# Stepwise changes to a nanobody against an NfeD-like C-terminal domain protein

The target was an NfeD-like C-terminal domain-containing protein from Oscillatoriales.

Target sequence: MISWFKRSDQPNHMFTCSSVQLFPTAVPGTVAEAICPGQTGWVKCQGSFWKAKLYNSSGEITLEPNQTIRAVGREGITLLVIAES

Starting nanobody, numbered sequentially along the chain: QVQLQESGGGLVQAGGSLRLSCAVSGSISRIYFEDWYRQAPGKQRELVASLMNGRKAAYADSVKGRFTITRDNAKNTVYLQMNSLKPEDTAVYYCHAAVSLDPDDDDYYEYWGQGTQVTVSS

Predicted structure:
């Protein structure tokens, strides 16, 4: 669950540890900068650009610019994405 | 710096409605996520609703169709409208935000409110 997060009595922390959080519903987006295995790229999602990396890739998949993807979760503010369907 | 203050909790009968508010104060460069979590006694804290980039709402299956997360940009306040409340919704509700404070800084920060109690009687 969210054991990585500090308790609410520490509201002014500048930094906290992050862990994987899956979204209840996947969010569509498109690749802006290629996402290579084990590396961060960029996507456009919900009107803004986000750093993104592959979620649970079982192969050597690269997501190319303009390719449609789904954001299935996040690690901090980095989106975890998979290829659309 | 950034503070989140919940309000609007209380005691309500099953089938009733409440609206929770989370006032966000402080200097913020970008808001990535604004969320509502809840924690019932003896249970793990769980995500209830999430607002991505101030635009895309997502909900836990247990509250879909009954709860709505929205934001008032002028007041910098996030709401959770809770309709058709059930005794199972009884919990402390926490608002949460993931933000950046400086456009030149790659770091992000997460803030939590202190929580507001919602009690639904049968």
């Amino acid at each position: 669950m969210i054991s990585w997060f500090k308790r609410s009595d520490q509201p002014n922390h500048m930094f906290t540890c992050s862990s994987v959080q899956l979204f209840p519903t996947a969010v569509p987006g498109t690749v802006a900068e290629a996402i290579c295995p084990g590396q961060t790229g960029w996507v456009k999602c919900q009107g803004s650009f986000w750093k993104a990396k592959l979620y649970n890739s079982s192969g050597e998949i690269t997501l190319e610019p303009n390719q449609t993807i789904r954001a299935v979760g996040r690690e901090g503010i980095t989106l975890l994405v998979i290829a659309e369907s | 710096q950034v503070q989140l203050q919940e309000s609007g909790g209380g005691l309500v009968q099953a089938g009733g409605s409440l609206r929770l508010s989370c006032a966000v104060s402080g200097s913020i460069s970008r808001i990535y996520f604004e969320d509502w979590y809840r924690q019932a006694p003896g249970k793990q804290r769980e995500l209830v609703a999430s607002l991505m980039n101030g635009r895309k709402a997502a909900y836990a299956d247990s509250v879909k169709g009954r709860f709505t997360i929205t934001r008032d940009n002028a007041k910098n306040t996030v709401y959770l409208q809770m309709n058709s409340l059930k005794p199972e919704d009884t919990a402390v509700y926490y608002c949460h935000a993931a933000v950046s404070l400086d456009p030149d800084d790659d770091d992000y920060y997460e803030y939590w409110g202190q929580g507001t109690q919602v009690t639904v009687s049968s």

All structures and effects on binding were computed, so they are plausible predictions rather than measurements.

## 1. N53→W and E110→L

With N53→W in CDR2 and E110→L in CDR3, the nanobody came out behind the starting design in the prediction. N53 had hydrogen-bonded to target S48 and the backbone of target Q46 while resting against target W50, whereas E110 had only grazed target T16. The variant could not be placed reliably. Tryptophan may have been a poor fit for a small polar site, but the two changes were not separated. The starting design remained the template, the best design so far and the basis for the next step.

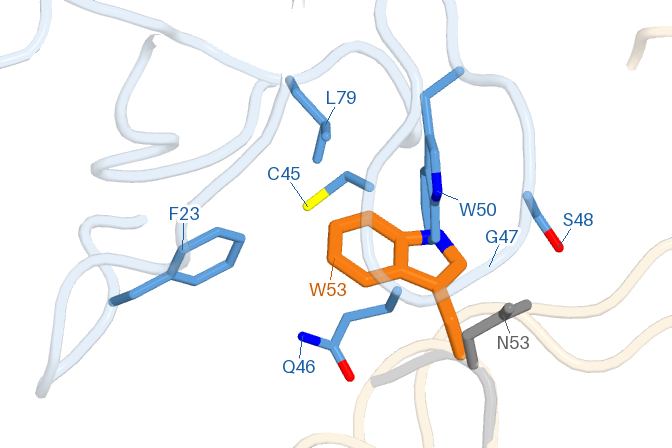
N53→W, with the variant laid onto the earlier pose, showing the old side chain in gray, the new one in orange and target residues, including Q46, S48 and W50, in blue. These views use one predicted model apiece and draw its polar contacts as dashes; a bond that most other predictions lack is treated as absent in the text.

## 2. K56→R and A98→E

The variant carrying K56→R in CDR2 and A98→E in CDR3 was predicted to bind more tightly and became the template. K56 had lain against target Q46. Arginine kept that contact, reached target V27 and hydrogen-bonded to the backbone of target A26. A98 had lacked a stable partner, while glutamate formed a salt bridge with target R74.

The pose also shifted, bringing binder D107 against target P11 and H13, with a hydrogen bond to the latter. Both longer side chains apparently reached surface that their predecessors had missed, but neither could be credited alone.

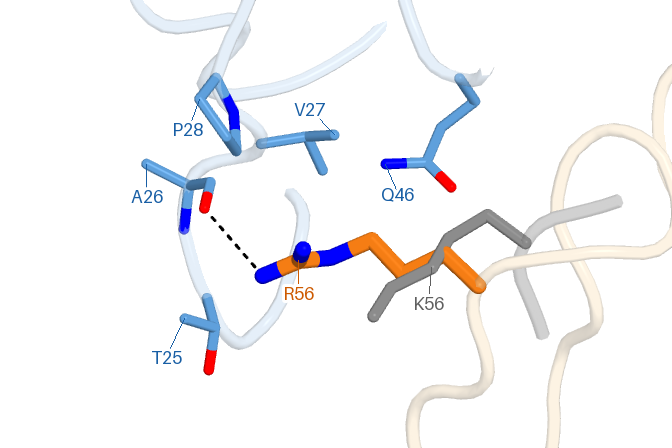
K56→R beside target T25, A26, V27, P28 and Q46.

## 3. A58→F

A58→F, in CDR2, came out ahead in the prediction and was carried forward. Alanine had touched only target P24, whereas phenylalanine lay against target F23, P24 and V27. Covering more of this nonpolar patch was the likely benefit.

Nearby, binder R56 exchanged its hydrogen bond to the target A26 backbone for one to target T25. The gain came although binder M52 lost contact with target V27 and binder E110 lost a salt bridge to target K6.

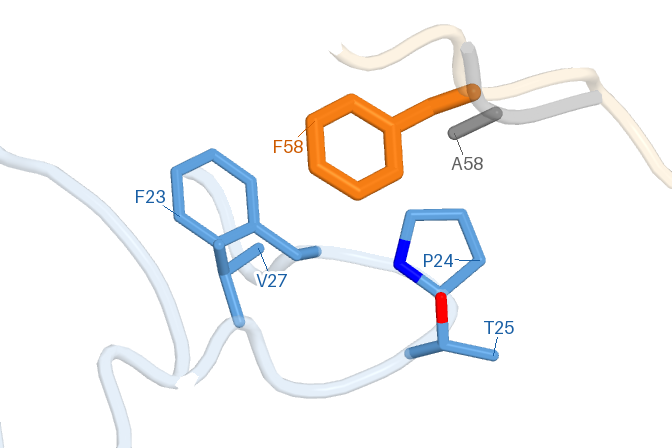
A58→F with target F23, P24, T25 and V27.

## 4. R55→N and Y109→R

Combining R55→N in CDR2 with Y109→R in CDR3 left predicted binding about the same, so the template was kept. Asparagine preserved the hydrogen bond from position 55 to the target Q46 backbone, though not arginine's packing against that residue. Y109 had rested on target P11, and its replacement found no lasting partner. The pose moved, and binder R56 regained its bond to the target A26 backbone. The lost contacts were probably either minor or offset by this rearrangement.

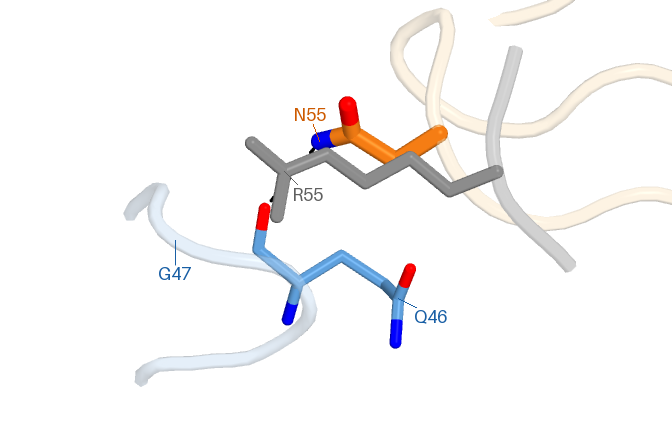
R55→N next to target Q46 and G47.

## 5. Y32→L and R56→K

Y32→L in CDR1, together with the reversion R56→K, was far inferior by the score and was discarded. Leucine still touched target W50 and I77, as tyrosine had. Lysine stayed against target V27 and Q46 but lacked the hydrogen bond to target T25.

Elsewhere, binder R30 replaced N53 as the hydrogen-bond partner of target S48, and binder M52 parted from target F23. Losing an aromatic ring beside the target's tryptophan was a plausible cause, although this step could not distinguish that from the effect of the reversion.

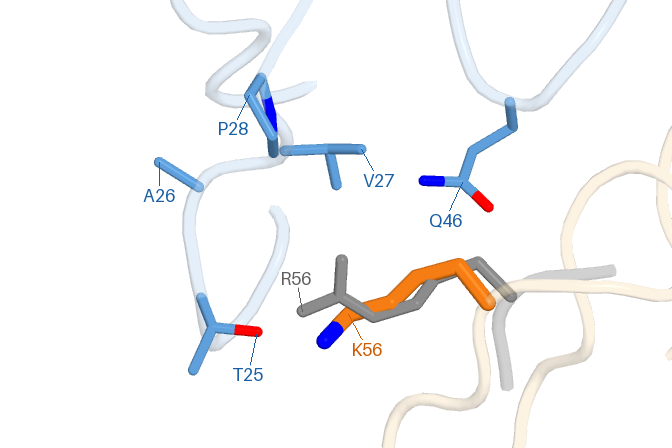
R56→K among target T25, A26, V27, P28 and Q46.

## 6. Y108→F

After Y108→F in CDR3, the nanobody was predicted to bind more weakly, and tyrosine was retained. Y108 had contacted target N12, G76 and I77, while phenylalanine kept only G76 and I77. In the altered pose, binder Y109 met target W4. Since the change removed just a hydroxyl, that group may have helped to seat the loop near the polar target N12, although no hydrogen bond from it was evident.

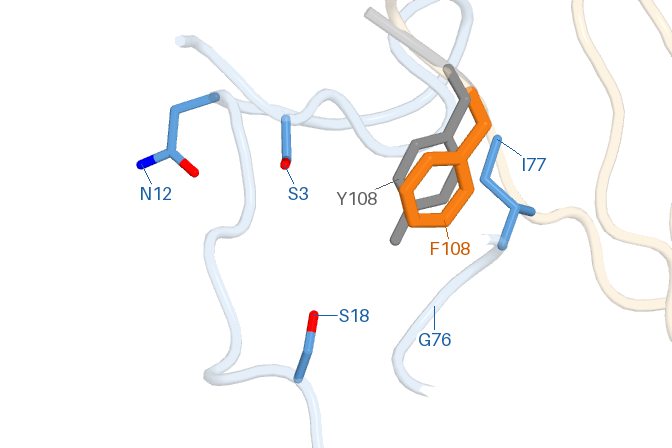
Y108→F with target residues including N12, G76 and I77.

## 7. E110→L

On its own, E110→L fell behind the template in the prediction and was not adopted. In the template, this CDR3 glutamate hydrogen-bonded to target N12. The leucine side chain could form no such bond and merely brushed target S8, so a useful polar contact seemed to have been traded for very little packing. This change might also have contributed to the loss in step 1, although the glutamate had been less engaged there.

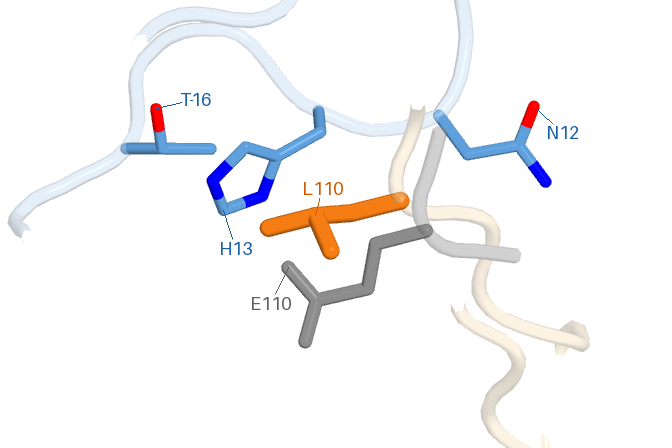
E110→L near target N12, H13 and T16.

## 8. R30→E

The charge reversal R30→E in CDR1 was predicted to weaken binding greatly, and the template stood. Arginine had hydrogen-bonded to the backbone of F49, in a strand of the target. Glutamate made only glancing contact with target S48. A carboxylate cannot stand in for arginine as a hydrogen-bond donor, which probably explained part of the loss.

The effects extended to CDR2, where M52 lost target F23 and N53 lost its bond to target S48. A new contact between binder F33 and target I77 did not compensate.

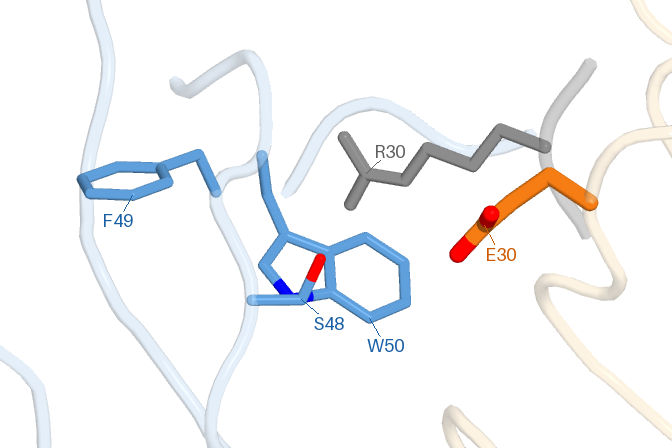
R30→E alongside target S48, F49 and W50.

## 9. Y32→I

Y32→I came out far behind in the prediction and was dropped. Tyrosine had lain against target W50 and I77, but the isoleucine variant had no dependable pose from which to read new contacts. A shorter, β-branched side chain presumably could not replace the broad face of the ring. The result also suggested that Y32→L might have accounted for much of the loss in step 5.

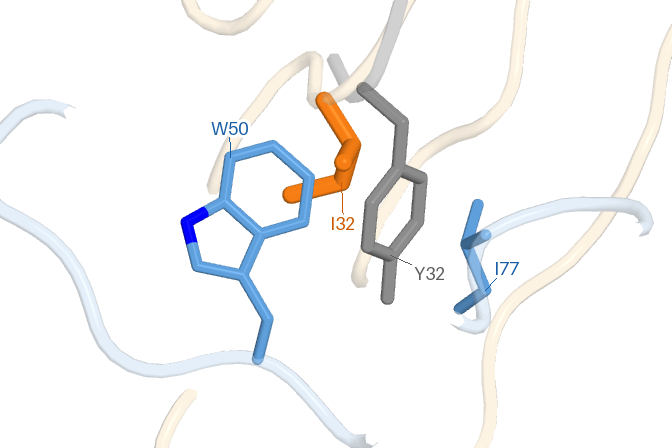
Y32→I with target W50 and I77.

## 10. F33→L

At the neighbouring CDR1 position, F33→L was far inferior by the score, so phenylalanine stayed. F33 had touched target F23, W50 and R74, spanning residues distant in the target's sequence. The placement of the leucine variant was too uncertain to describe. Two aromatic side chains and an arginine are favorable neighbours for a phenyl ring, and leucine, though also hydrophobic, probably lacked the size and flat shape to fit among them.

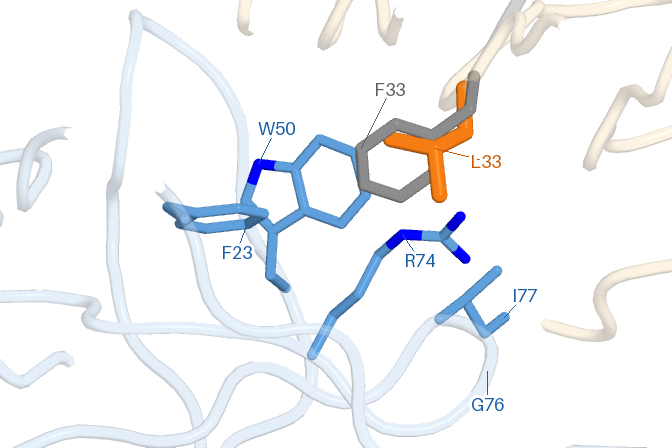
F33→L amid target F23, W50, R74, G76 and I77.

## 11. Y109→F

Y109→F in CDR3 finished about level with the template in the prediction and was not taken up. Tyrosine had rested on target P11, and after a shift in pose phenylalanine lay against target N12 and H13 instead. One set of loop contacts appeared to be worth about as much as the other. Unlike the hydroxyl of binder Y108, this one seemed dispensable.

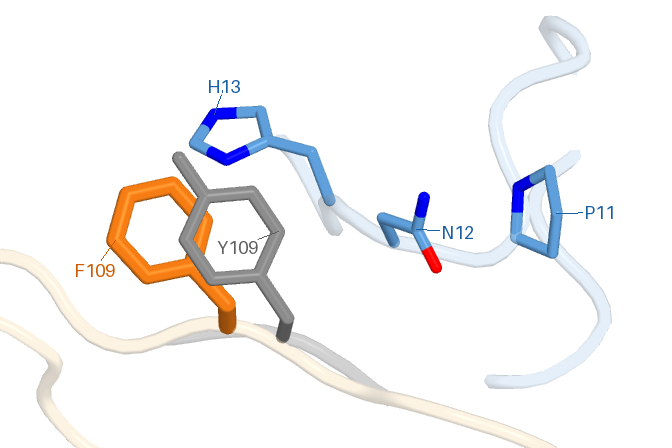
Y109→F beside target P11, N12 and H13.

## 12. E98→L

With E98→L in CDR3, the design was predicted to bind more tightly and became the new template. The salt bridge to target R74 disappeared, and leucine settled against target I77, a residue also contacted by binder Y32 and Y108.

A charged group must shed water to enter an interface, and a salt bridge does not always repay that cost. Extending the nonpolar cluster around target I77 was plausibly the better use of this position, whatever glutamate had contributed in step 2.

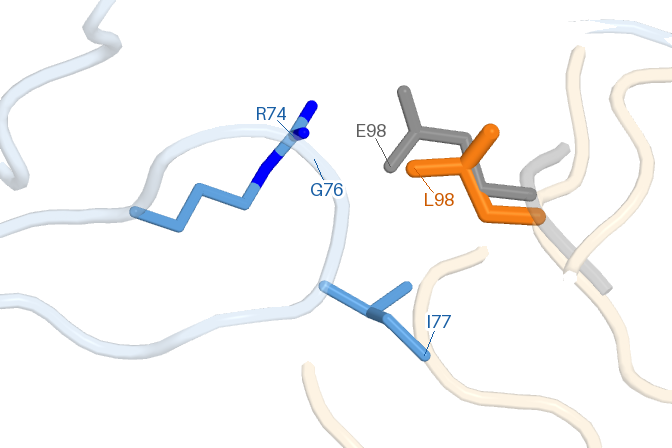
E98→L with target R74, G76 and I77.

## 13. F58→L

F58→L in CDR2 was inferior by the score and was set aside. Leucine reached the same target residues as phenylalanine, namely F23, P24 and V27, so the identity of its partners did not explain the result. It may have covered them less closely.

Binder R56 also lost its hydrogen bond to target T25. Binder Y37 gained one to target Q21 and binder M52 returned to target V27, but these additions did not make up the difference.

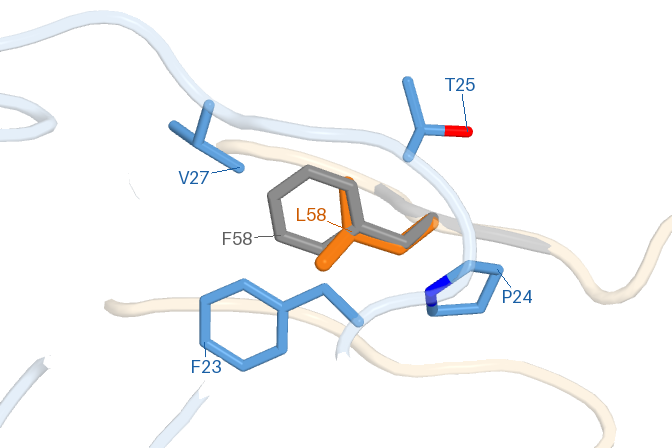
F58→L, with the old binder laid onto the new pose, beside target F23, P24, T25 and V27.

## 14. Y32→M

Much weaker binding was predicted for Y32→M, and the template was unchanged. Methionine retained contact with target W50 and I77. As in step 5, however, target S48 switched its hydrogen bond from binder N53 to binder R30.

Leucine, isoleucine and methionine at position 32 had now each accompanied a large loss, the latter two as single changes. Hydrophobic contact alone therefore seemed insufficient, and the site probably depended on tyrosine's ring, although a role for its hydroxyl was not excluded.

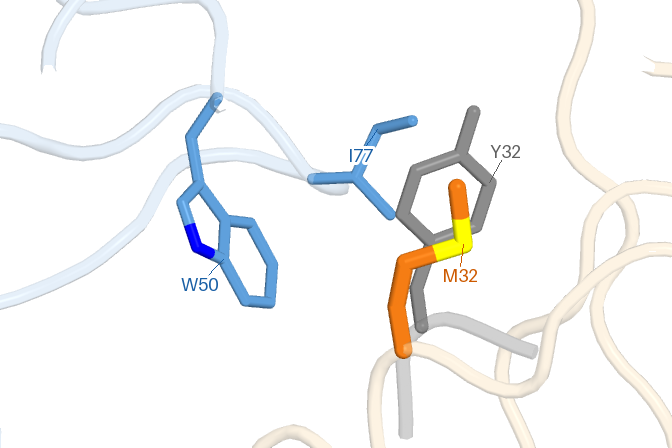
Y32→M next to target W50 and I77.

## 15. Y111→F

Y111→F in CDR3 made no appreciable difference to the prediction, and tyrosine was kept. Neither side chain held a persistent contact with the target, so removing the hydroxyl presumably took nothing from the interface.

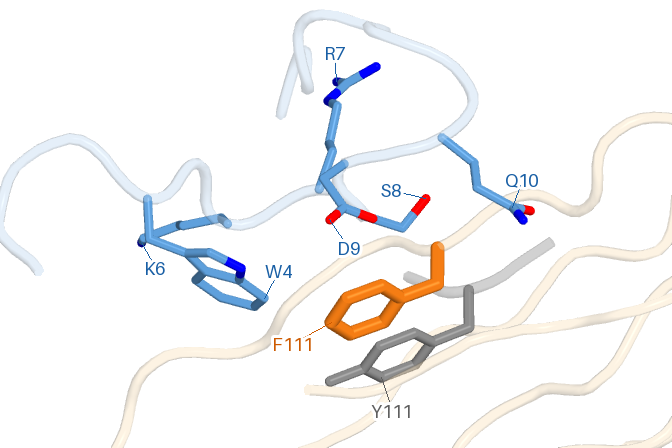
Y111→F with target W4 and the stretch from K6 to Q10.

## 16. R56→K and F58→M

The CDR2 pair R56→K and F58→M was roughly equal to the template by the score and did not replace it. Lysine again kept target V27 and Q46 without the hydrogen bond to T25. Methionine covered target F23 and P24 but not V27.

As the pose shifted, binder L47 met target P24, and binder M52 moved from target F23 and Q46 to V27 and C45. This repacking may have offset the losses. That lysine was tolerated here pointed further to Y32→L as the main liability in step 5.

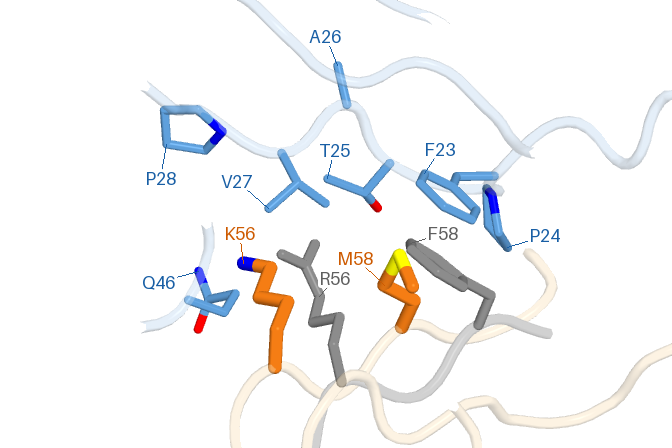
F58→M and R56→K with target F23 through P28 and Q46.

## 17. F33→M and Y111→W

F33→M in CDR1 with Y111→W in CDR3 came out behind in the prediction, and neither change was kept. Of phenylalanine's target partners, methionine retained R74 but lost F23 and W50. Tryptophan reached target S3 and W4 from a previously unengaged position.

In the shifted pose, binder Y108 lay against target R7, and backbone-to-backbone hydrogen bonds joined that pair as well as binder E110 and target F5. These additions near the target's N terminus may have failed to repay the lost aromatic packing, but the effects of the two changes were not isolated.

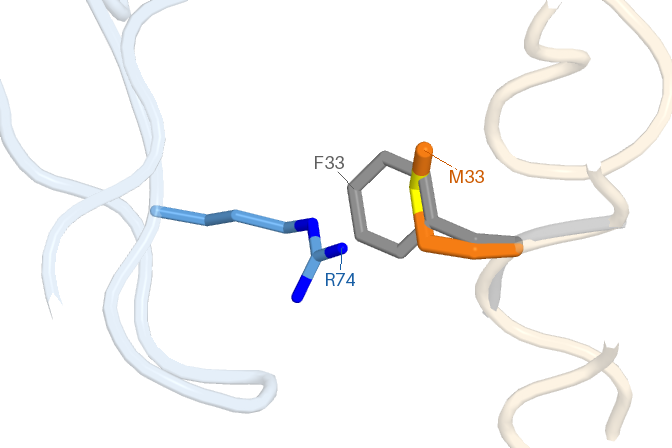
F33→M, with the old binder laid onto the new pose, near target R74.

## Final design and the preferences of the target

The best design was the template from step 12, which carried K56→R, A58→F and A98→L and came out far ahead of the starting nanobody in the prediction.

Final sequence: QVQLQESGGGLVQAGGSLRLSCAVSGSISRIYFEDWYRQAPGKQRELVASLMNGRRAFYADSVKGRFTITRDNAKNTVYLQMNSLKPEDTAVYYCHALVSLDPDDDDYYEYWGQGTQVTVSS

Its interface was modelled with confidence and also included a salt bridge between binder D106 and target K51.

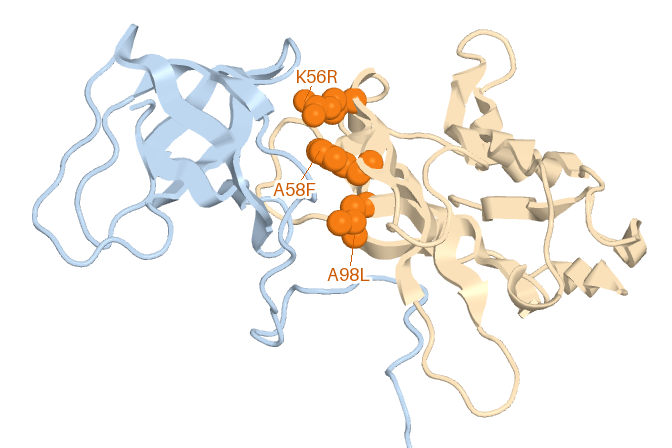
The whole final complex, with the target in pale blue, the binder in pale orange and the side chains that differ from the start as orange spheres.

The predictions favored a binder that covered the target's nonpolar surface with large, well-fitting side chains. Aromatic residues were preferred in CDR1, with Y32 against target W50 and I77 and F33 against target F23, W50 and R74. At binder position 58, phenylalanine suited the target's F23, P24 and V27 patch better than alanine or leucine, while methionine was tolerated alongside R56→K. At position 98, leucine against target I77 was preferred to a glutamate salt bridge.

Around this core, the predictions favored keeping polar groups: binder R30 as a donor to the target F49 backbone, E110 as a partner for target N12, and the hydroxyl of Y108. Binder N53 and R56 also supplied hydrogen bonds, though neither was tested alone. Positions 55, 109 and 111 appeared more permissive.

By these predictions, the changes to avoid were aliphatic replacements at binder positions 32 and 33, an acidic residue at 30, and removal of the polar groups at 108 and 110. Touching the same target residues, or adding contacts near the target's N terminus, did not guarantee that predicted binding would hold.